# Nanobody edits against a Mycobacterium aquaticum polyketide cyclase

The target is the polyketide cyclase / dehydrase and lipid transport protein of Mycobacterium aquaticum, possibly one domain of it.

Target sequence: MIEIGSRKRNLPAPPHVVFHDLVSPRSAGVRSWLHLLDDEVAPDVLERQESGHVVWSSLWPRRVDARITFELRQGGPGGGTDLRWTLTVDEPAPDESLTGHMRKRINTLIHAKLRYTYGQ

Starting nanobody, numbered sequentially: QVQLVESGGGLVQAGGSLRLSCAASGSISNFVGMGWYRQAPGKQRELVATILASGRIYYADSVKGRFTISRDNAKNTVYLQMNSLKPEDTAVYYCRHEEISSFKLYLYWGQGTQVTVSS

Folding the sequences together gives this model.
Amino acid sequence: MIEIGSRKRNLPAPPHVVFHDLVSPRSAGVRSWLHLLDDEVAPDVLERQESGHVVWSSLWPRRVDARITFELRQGGPGGGTDLRWTLTVDEPAPDESLTGHMRKRINTLIHAKLRYTYGQ
Amino acid sequence: QVQLVESGGGLVQAGGSLRLSCAASGSISNFVGMGWYRQAPGKQRELVATILASGRIYYADSVKGRFTISRDNAKNTVYLQMNSLKPEDTAVYYCRHEEISSFKLYLYWGQGTQVTVSS
Repeated sequence: MIEIGSRKRNLPAPPHVVFHDLVSPRSAGVRSWLHLLDDEVAPDVLERQESGHVVWSSLWPRRVDARITFELRQGGPGGGTDLRWTLTVDEPAPDESLTGHMRKRINTLIHAKLRYTYGQ
Repeated sequence: QVQLVESGGGLVQAGGSLRLSCAASGSISNFVGMGWYRQAPGKQRELVATILASGRIYYADSVKGRFTISRDNAKNTVYLQMNSLKPEDTAVYYCRHEEISSFKLYLYWGQGTQVTVSS
């Protein structure tokens, strides 16, 4: 398996809150933060460690081999959670267009949709 | 370590059927998924079917309605029933077994079994 994307950013919520949302991403009603496209599926949680790590199955039936790993750490002086996501796939990697799309989708879901639920 | 033993390939006429099996043995950890990929000469390896630990199943569009994947959890064995076979199904079929341990993914491939569909 090869890494095709990774990003680390701060979320304005404590690690246990972010962890809970990642392991139960569809617990909210119709307006839940996990706004999937028509060609996407909800992930399974493959492995988890309370407030530390979560691993998702693929969002994309076209690349069912994709895995998204989330690493959570207590934020620095500003607080919150430092979250790193890492996207891995089997060889060969998707073309640049699909790779870019997959990275953008993770960023939108985590750093726009999920982040907005924390009031930022 | 995980060992994969694939069987059930061969030569068949178009419209025929084959059943592939793949048995996983050895030190099996947190199972993630198991399934089949295929590679025809000059083509990239492509998904055929996979079944996740959750029971979720995926098929390639080209095989939907013709192929059925199943798993015997007690035997750590996955099966691919291939019906209404076409010449374009001709490929080497590879078993893929995936595990997770300590947030690392471990991927195992079989050696492959040839499926040849004559017209």

All structures and effects on binding are inferred from computed predictions rather than measured.

## V32E+E98Q+F103L

In this model, V32E+E98Q+F103L appears to leave the binder much worse at binding than the starting design, the first incumbent. In that design, binder Val32 rests on target Leu46, Glu98 forms a salt bridge with target Arg67, and Phe103 covers target Glu47, Arg48, Gln49 and His53. The candidate has no reliable pose, but placing a charge against a leucine is plausibly costly.

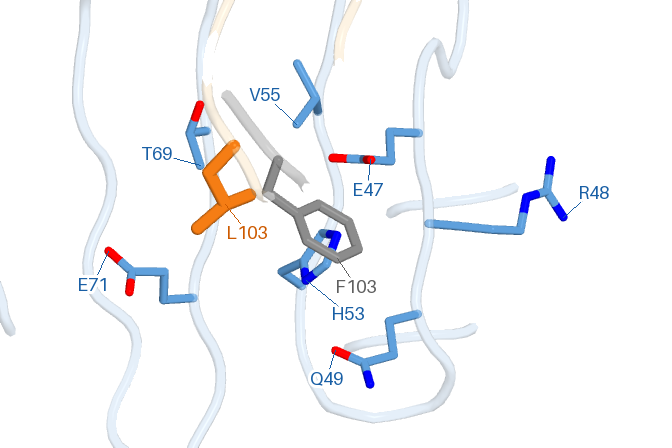
F103L, with the old side chain gray, the new one orange, and target residues including Glu47, Gln49 and His53 blue. Here and below, any dashes link polar atoms that lie close in one sampled model; some don't hold up in repeat predictions, and the text doesn't count them.

## S54V+S102N+F103N+L105V

Against the incumbent, this candidate roughly ties on predicted affinity and is not kept. In CDR2, Val54 trades a hydrogen bond to target Asp44 for packing. In CDR3, Asn102 and Asn103 make backbone hydrogen bonds to target Glu47, while Val105 keeps target Met1 but loses Arg67. Gains and losses may cancel.

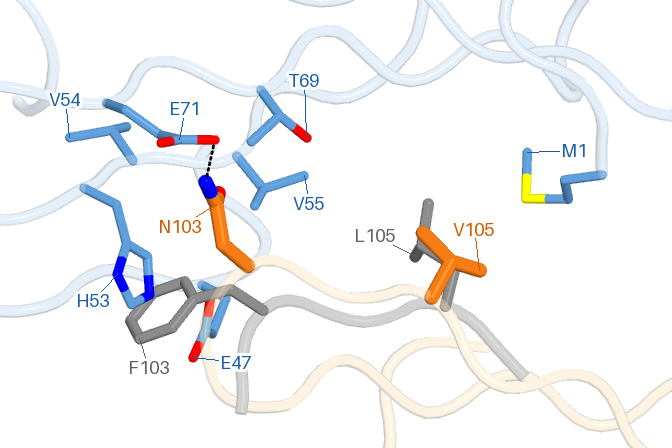
F103N and L105V near target Met1, Glu47, His53 and Thr69.

## N30H+T50R+L105W

These edits appear highly detrimental to predicted binding, and no dependable pose emerges. They replace the asparagine bonded to target Glu47, a threonine grazing target Val64, and the leucine against target Met1 and Arg67. All three side chains grow, so crowding is a possible cause.

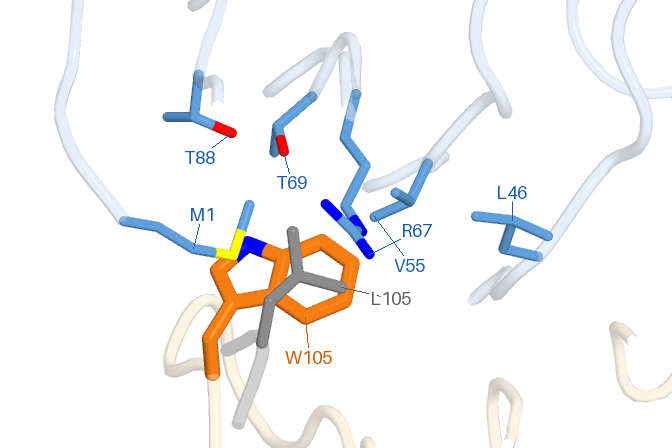
L105W near target Met1 and Arg67.

## R96W+I100S+S102L+L105V

Following these CDR3 edits, the target is expected to be bound far worse than by the incumbent. The new pose is uncertain. Tryptophan cannot reproduce binder Arg96's salt bridge to target Asp90, and serine offers less nonpolar surface than Ile100 lays on target Glu47 and Val55. Either loss could contribute.

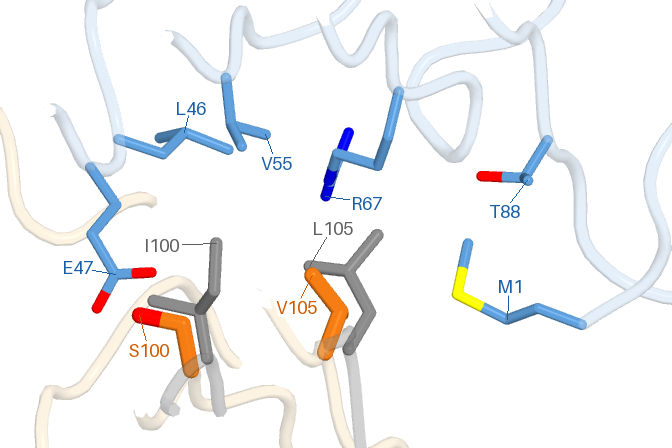
L105V and I100S laid onto the earlier design's pose, near target Met1, Glu47 and Val55.

## R56Y+R96E+F103Y

Against the target, this form is predicted to perform far worse than the incumbent, with no trustworthy pose. Binder Arg56 and Arg96 pair with target Asp44 and Asp90, respectively, and both positive charges go. Glu96 might suit nearby target Arg67, but would probably repel Asp90.

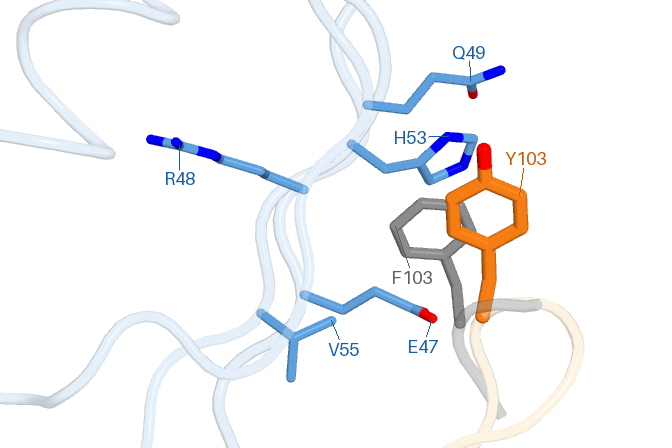
F103Y laid onto the earlier design's pose, near target Glu47, Gln49 and His53.

## Y58N+R96T+F103D+L105F

The prediction for this candidate is a large setback, and the binder cannot be placed reliably. The edits remove the ring resting on target Val41 and Val64, remove the partner of target Asp90, and put an acid where Phe103 met target Glu47. Their effects cannot be separated.

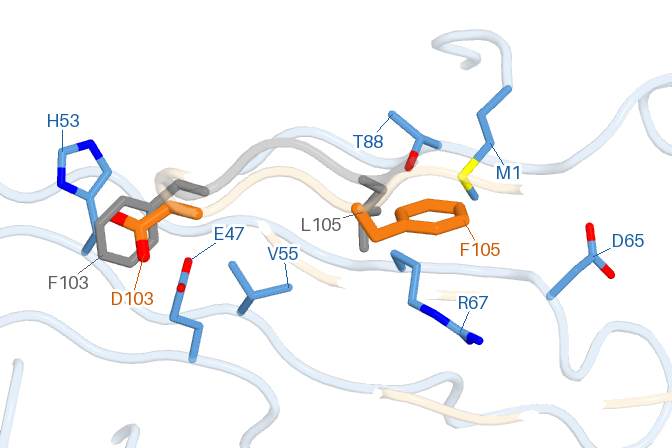
L105F and F103D laid onto the earlier design's pose, near target Met1, Glu47 and Arg67.

## G33S+F103L+L107A

In this model, these edits appear to leave the binder better at binding, and the candidate becomes the incumbent. In CDR1, Ser33 hydrogen-bonds to target Arg67, where glycine made no lasting contact. Leu103 keeps only target His53 from the phenylalanine's contacts, Ala107 still touches target Met1, and binder Leu52 gains target Leu46. The new hydrogen bond is a plausible contributor, though no edit is isolated.

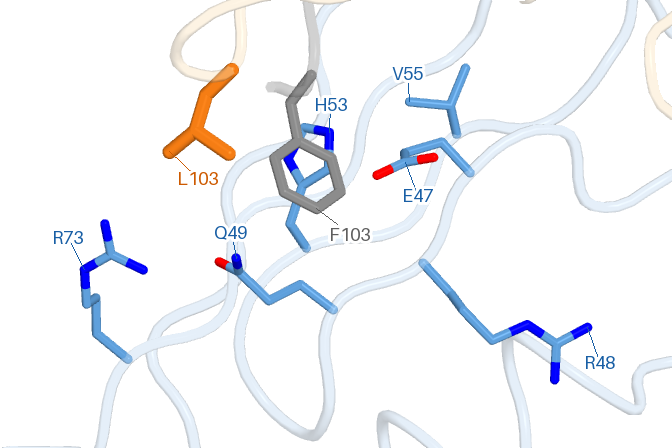
F103L near target Glu47, Gln49 and His53.

## F31Y+E98Q+L103T

Against the new incumbent, this candidate loses heavily on predicted affinity. Tyr31 only brushes target Leu46, as phenylalanine did. Gln98 turns the salt bridge with target Arg67 into a hydrogen bond, and Thr103 adds a hydrogen bond to target Glu71. These modest contact changes do not explain so large a drop.

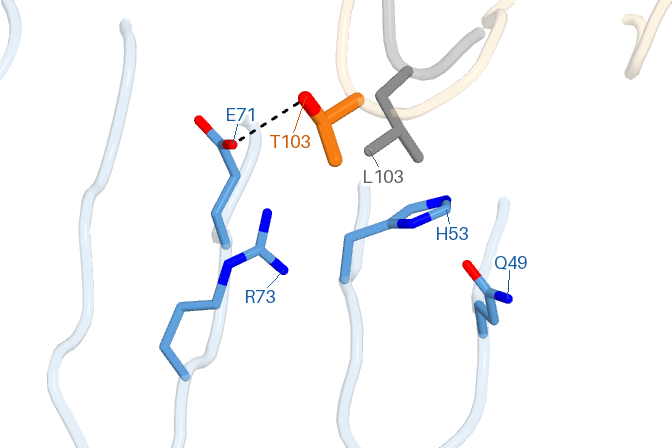
L103T near target His53 and Glu71.

## S54T+R96Y+L103I+A107N

This combination appears detrimental to predicted binding. Thr54 preserves the bond to target Asp44, and Ile103 extends to target Thr69 and Glu71. Tyr96 loses the salt bridge to target Asp90, which instead hydrogen-bonds to binder Asn107 and Tyr37. Neutral partners may not fully replace the charge, and binder Ser33 also loses target Arg67.

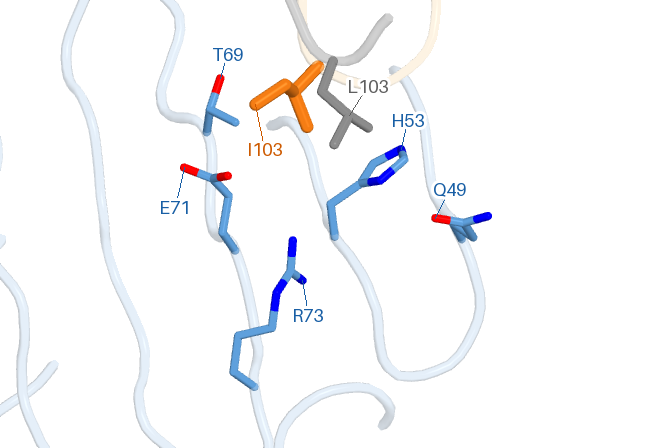
L103I near target His53, Thr69 and Glu71.

## F31L+E98N+Y106W

With these edits, the target is expected to be bound much more weakly than by the incumbent. Leu31 and Trp106 lose marginal contacts with target Leu46 and Met1, respectively. The shorter, neutral Asn98 hydrogen-bonds to target Arg67 but no longer packs against it or Met1. Both candidates that alter binder Phe31 fare badly, hinting at a role in shaping CDR1, although both also alter position 98.

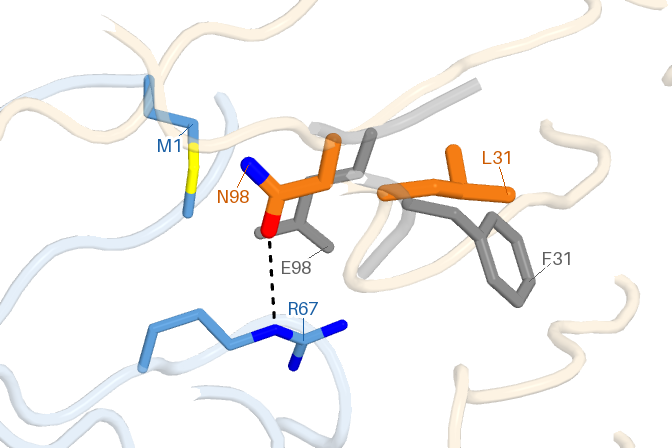
E98N and F31L with target Met1 and Arg67.

## S29T+E99S+L103F+L105V

This form is predicted to perform worse than the incumbent. Positions 29 and 99 stay off the target, Phe103 meets target His53 as leucine did, and Val105 touches target Met1 and Arg67. The cost may be indirect, since the unedited binder Asn30 and Ser33 lose their hydrogen bonds to target Glu47 and Arg67.

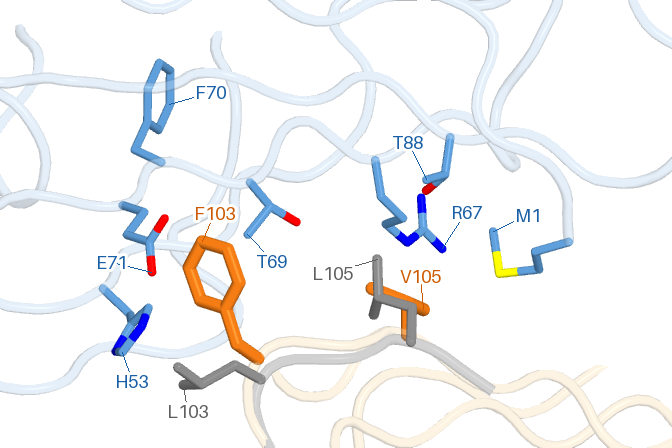
L105V and L103F near target Met1, His53 and Arg67.

## N30G+S54K+Y58N+Y106T

The computed result for this candidate is a setback. Gly30 has no side chain to bond to target Glu47, and Lys54 loses contact with target Asp44 despite its complementary charge. Asn58 retains target Val64, and Thr106 remains peripheral. Binder Ser33 also releases target Arg67, so lost polar contacts may account for the decline.

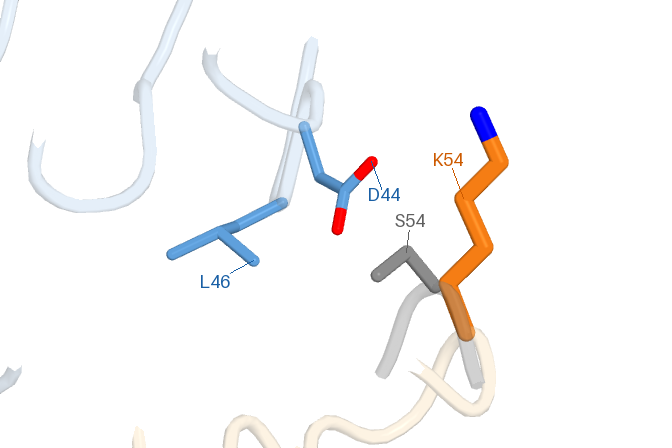
S54K near target Asp44 and Leu46.

## S33L+A53S+I100V+K104R

In this model, these edits appear to leave the binder far worse at binding. Ser53 gains a hydrogen bond to the backbone of target Leu46, Val100 retains target Glu47 and His53, and Arg104 just reaches His53. Leu33 has no hydroxyl to offer target Arg67, and binder Glu98 stops packing against that arginine and approaches the like-charged target Asp90. Disruption of this polar cluster is a plausible cause.

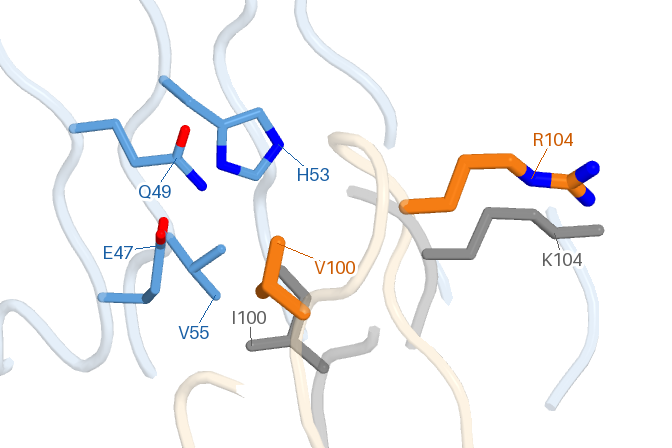
I100V and K104R near target Glu47 and His53.

## A53D+Y58F+R96K

Against the incumbent, this candidate loses on predicted affinity. Lys96 preserves the salt bridge to target Asp90 and Phe58 stays on target Val64, while Asp53 makes no lasting contact. Binder Asn30 and Ser33 both lose their hydrogen bonds. An added acid near the target's Asp44 and Glu47 might shift the loops, but this is not tested alone.

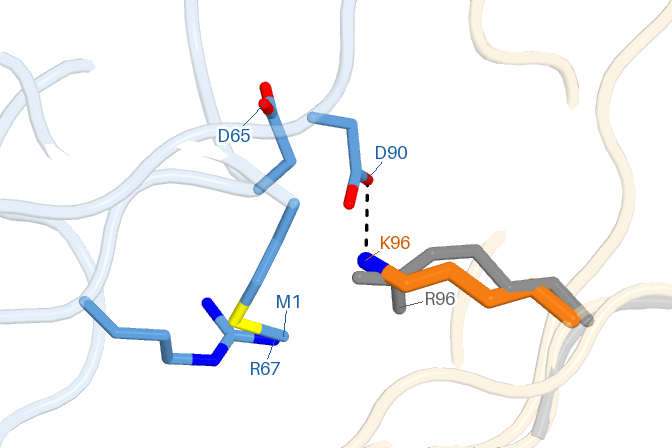
R96K near target Arg67 and Asp90.

## S54G+R96S+Y106R

These edits appear strongly detrimental to predicted binding and yield no credible pose. Gly54 lacks the hydroxyl that bonded to target Asp44, Ser96 lacks the charge that paired with target Asp90, and Arg106 replaces a tyrosine that skimmed target Met1. Weakening both aspartate contacts together may be too much.

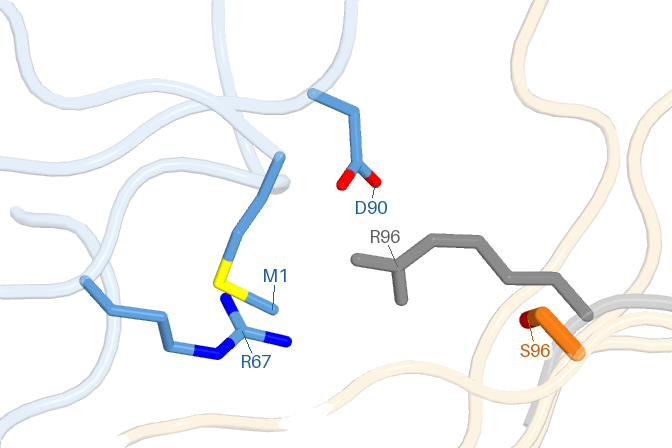
R96S near target Arg67 and Asp90.

## S29G+A53S+E98Q+I100V

Following these edits, the target is expected to be bound better, and the candidate becomes the incumbent. Gly29 stays off the target. Ser53, replacing an alanine that grazed target Leu46, hydrogen-bonds to that residue's backbone. Gln98 holds target Arg67 by a hydrogen bond in place of the salt bridge, and Val100 keeps target Glu47 and His53. Binder Tyr37 engages target Asp90, and Leu103 gains target Gln49.

A53S, E98Q and I100V all occur in earlier losing candidates, so their value probably depends on context. Here they accompany an intact Ser33 and Phe31.

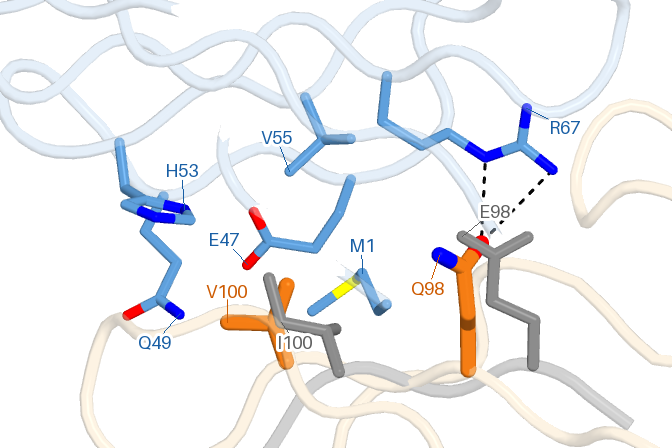
I100V and E98Q near target Glu47, His53 and Arg67.

## N30S+L103G+K104R

This form is predicted to perform about on a par with the incumbent and is not kept. Ser30 touches target Glu47 without the asparagine's hydrogen bond, Gly103 gives up nearly all contact with target Gln49 and His53, and Arg104 makes no lasting contact. The tie suggests that these contacts contribute little in this setting.

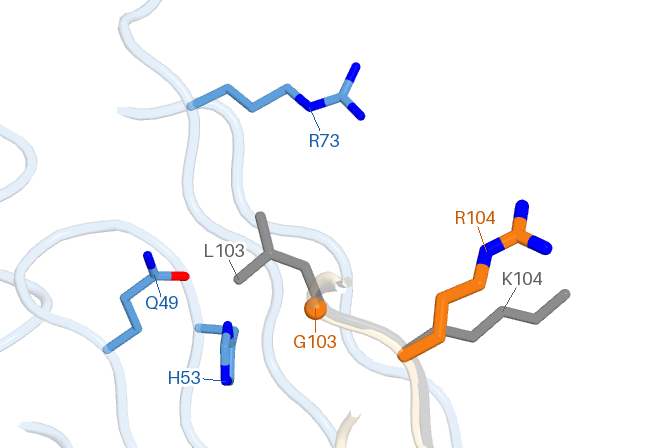
L103G and K104R near target Gln49 and His53.

## Final design

The best design carries S29G+G33S+A53S+E98Q+I100V+F103L+L107A. It is predicted to bind far better than the start, with a confidently modelled interface.

Final sequence: QVQLVESGGGLVQAGGSLRLSCAASGSIGNFVSMGWYRQAPGKQRELVATILSSGRIYYADSVKGRFTISRDNAKNTVYLQMNSLKPEDTAVYYCRHQEVSSLKLYAYWGQGTQVTVSS

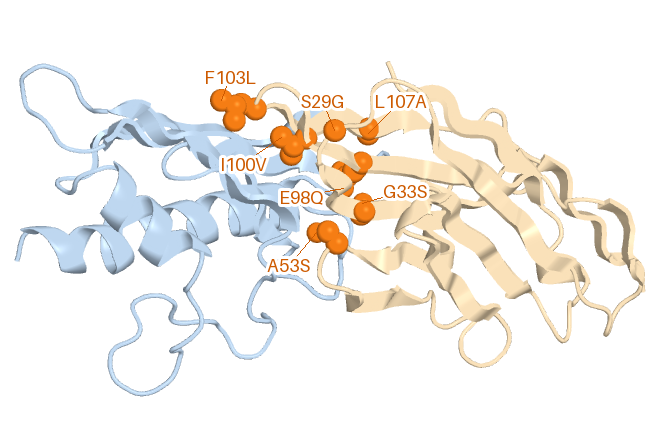
The final complex, with the target pale blue, the binder pale orange, and side chains that differ from the start as orange spheres.

## What the target wants

The predictions favor a polar cluster around target Arg67 and Asp90. Arg67 takes hydrogen bonds from a small serine at binder position 33 and glutamine at 98, while Asp90 pairs with binder Arg96 and framework Tyr37. Every candidate that replaces Arg96 or loses the Ser33 bond fares worse, though always with other edits present.

Along target Asp44 to Glu47, the favored binder residues are Arg56 for charge pairing, Ser53 and Ser54 for short hydrogen bonds, and Val32 and Leu52 for packing against Leu46. Binder Tyr58 covers target Val64. In CDR3, modest aliphatic side chains suffice: Val100 against target Glu47 and His53, and Leu105 and Ala107 against target Met1. Position 103 tolerates considerable variation and need not be aromatic.

With the caveat that no edit is tested alone, the predictions argue against replacing binder Arg96 or Phe31, adding bulk at 33 or 105, and placing acids at 32 or 53 beside the target's acidic stretch.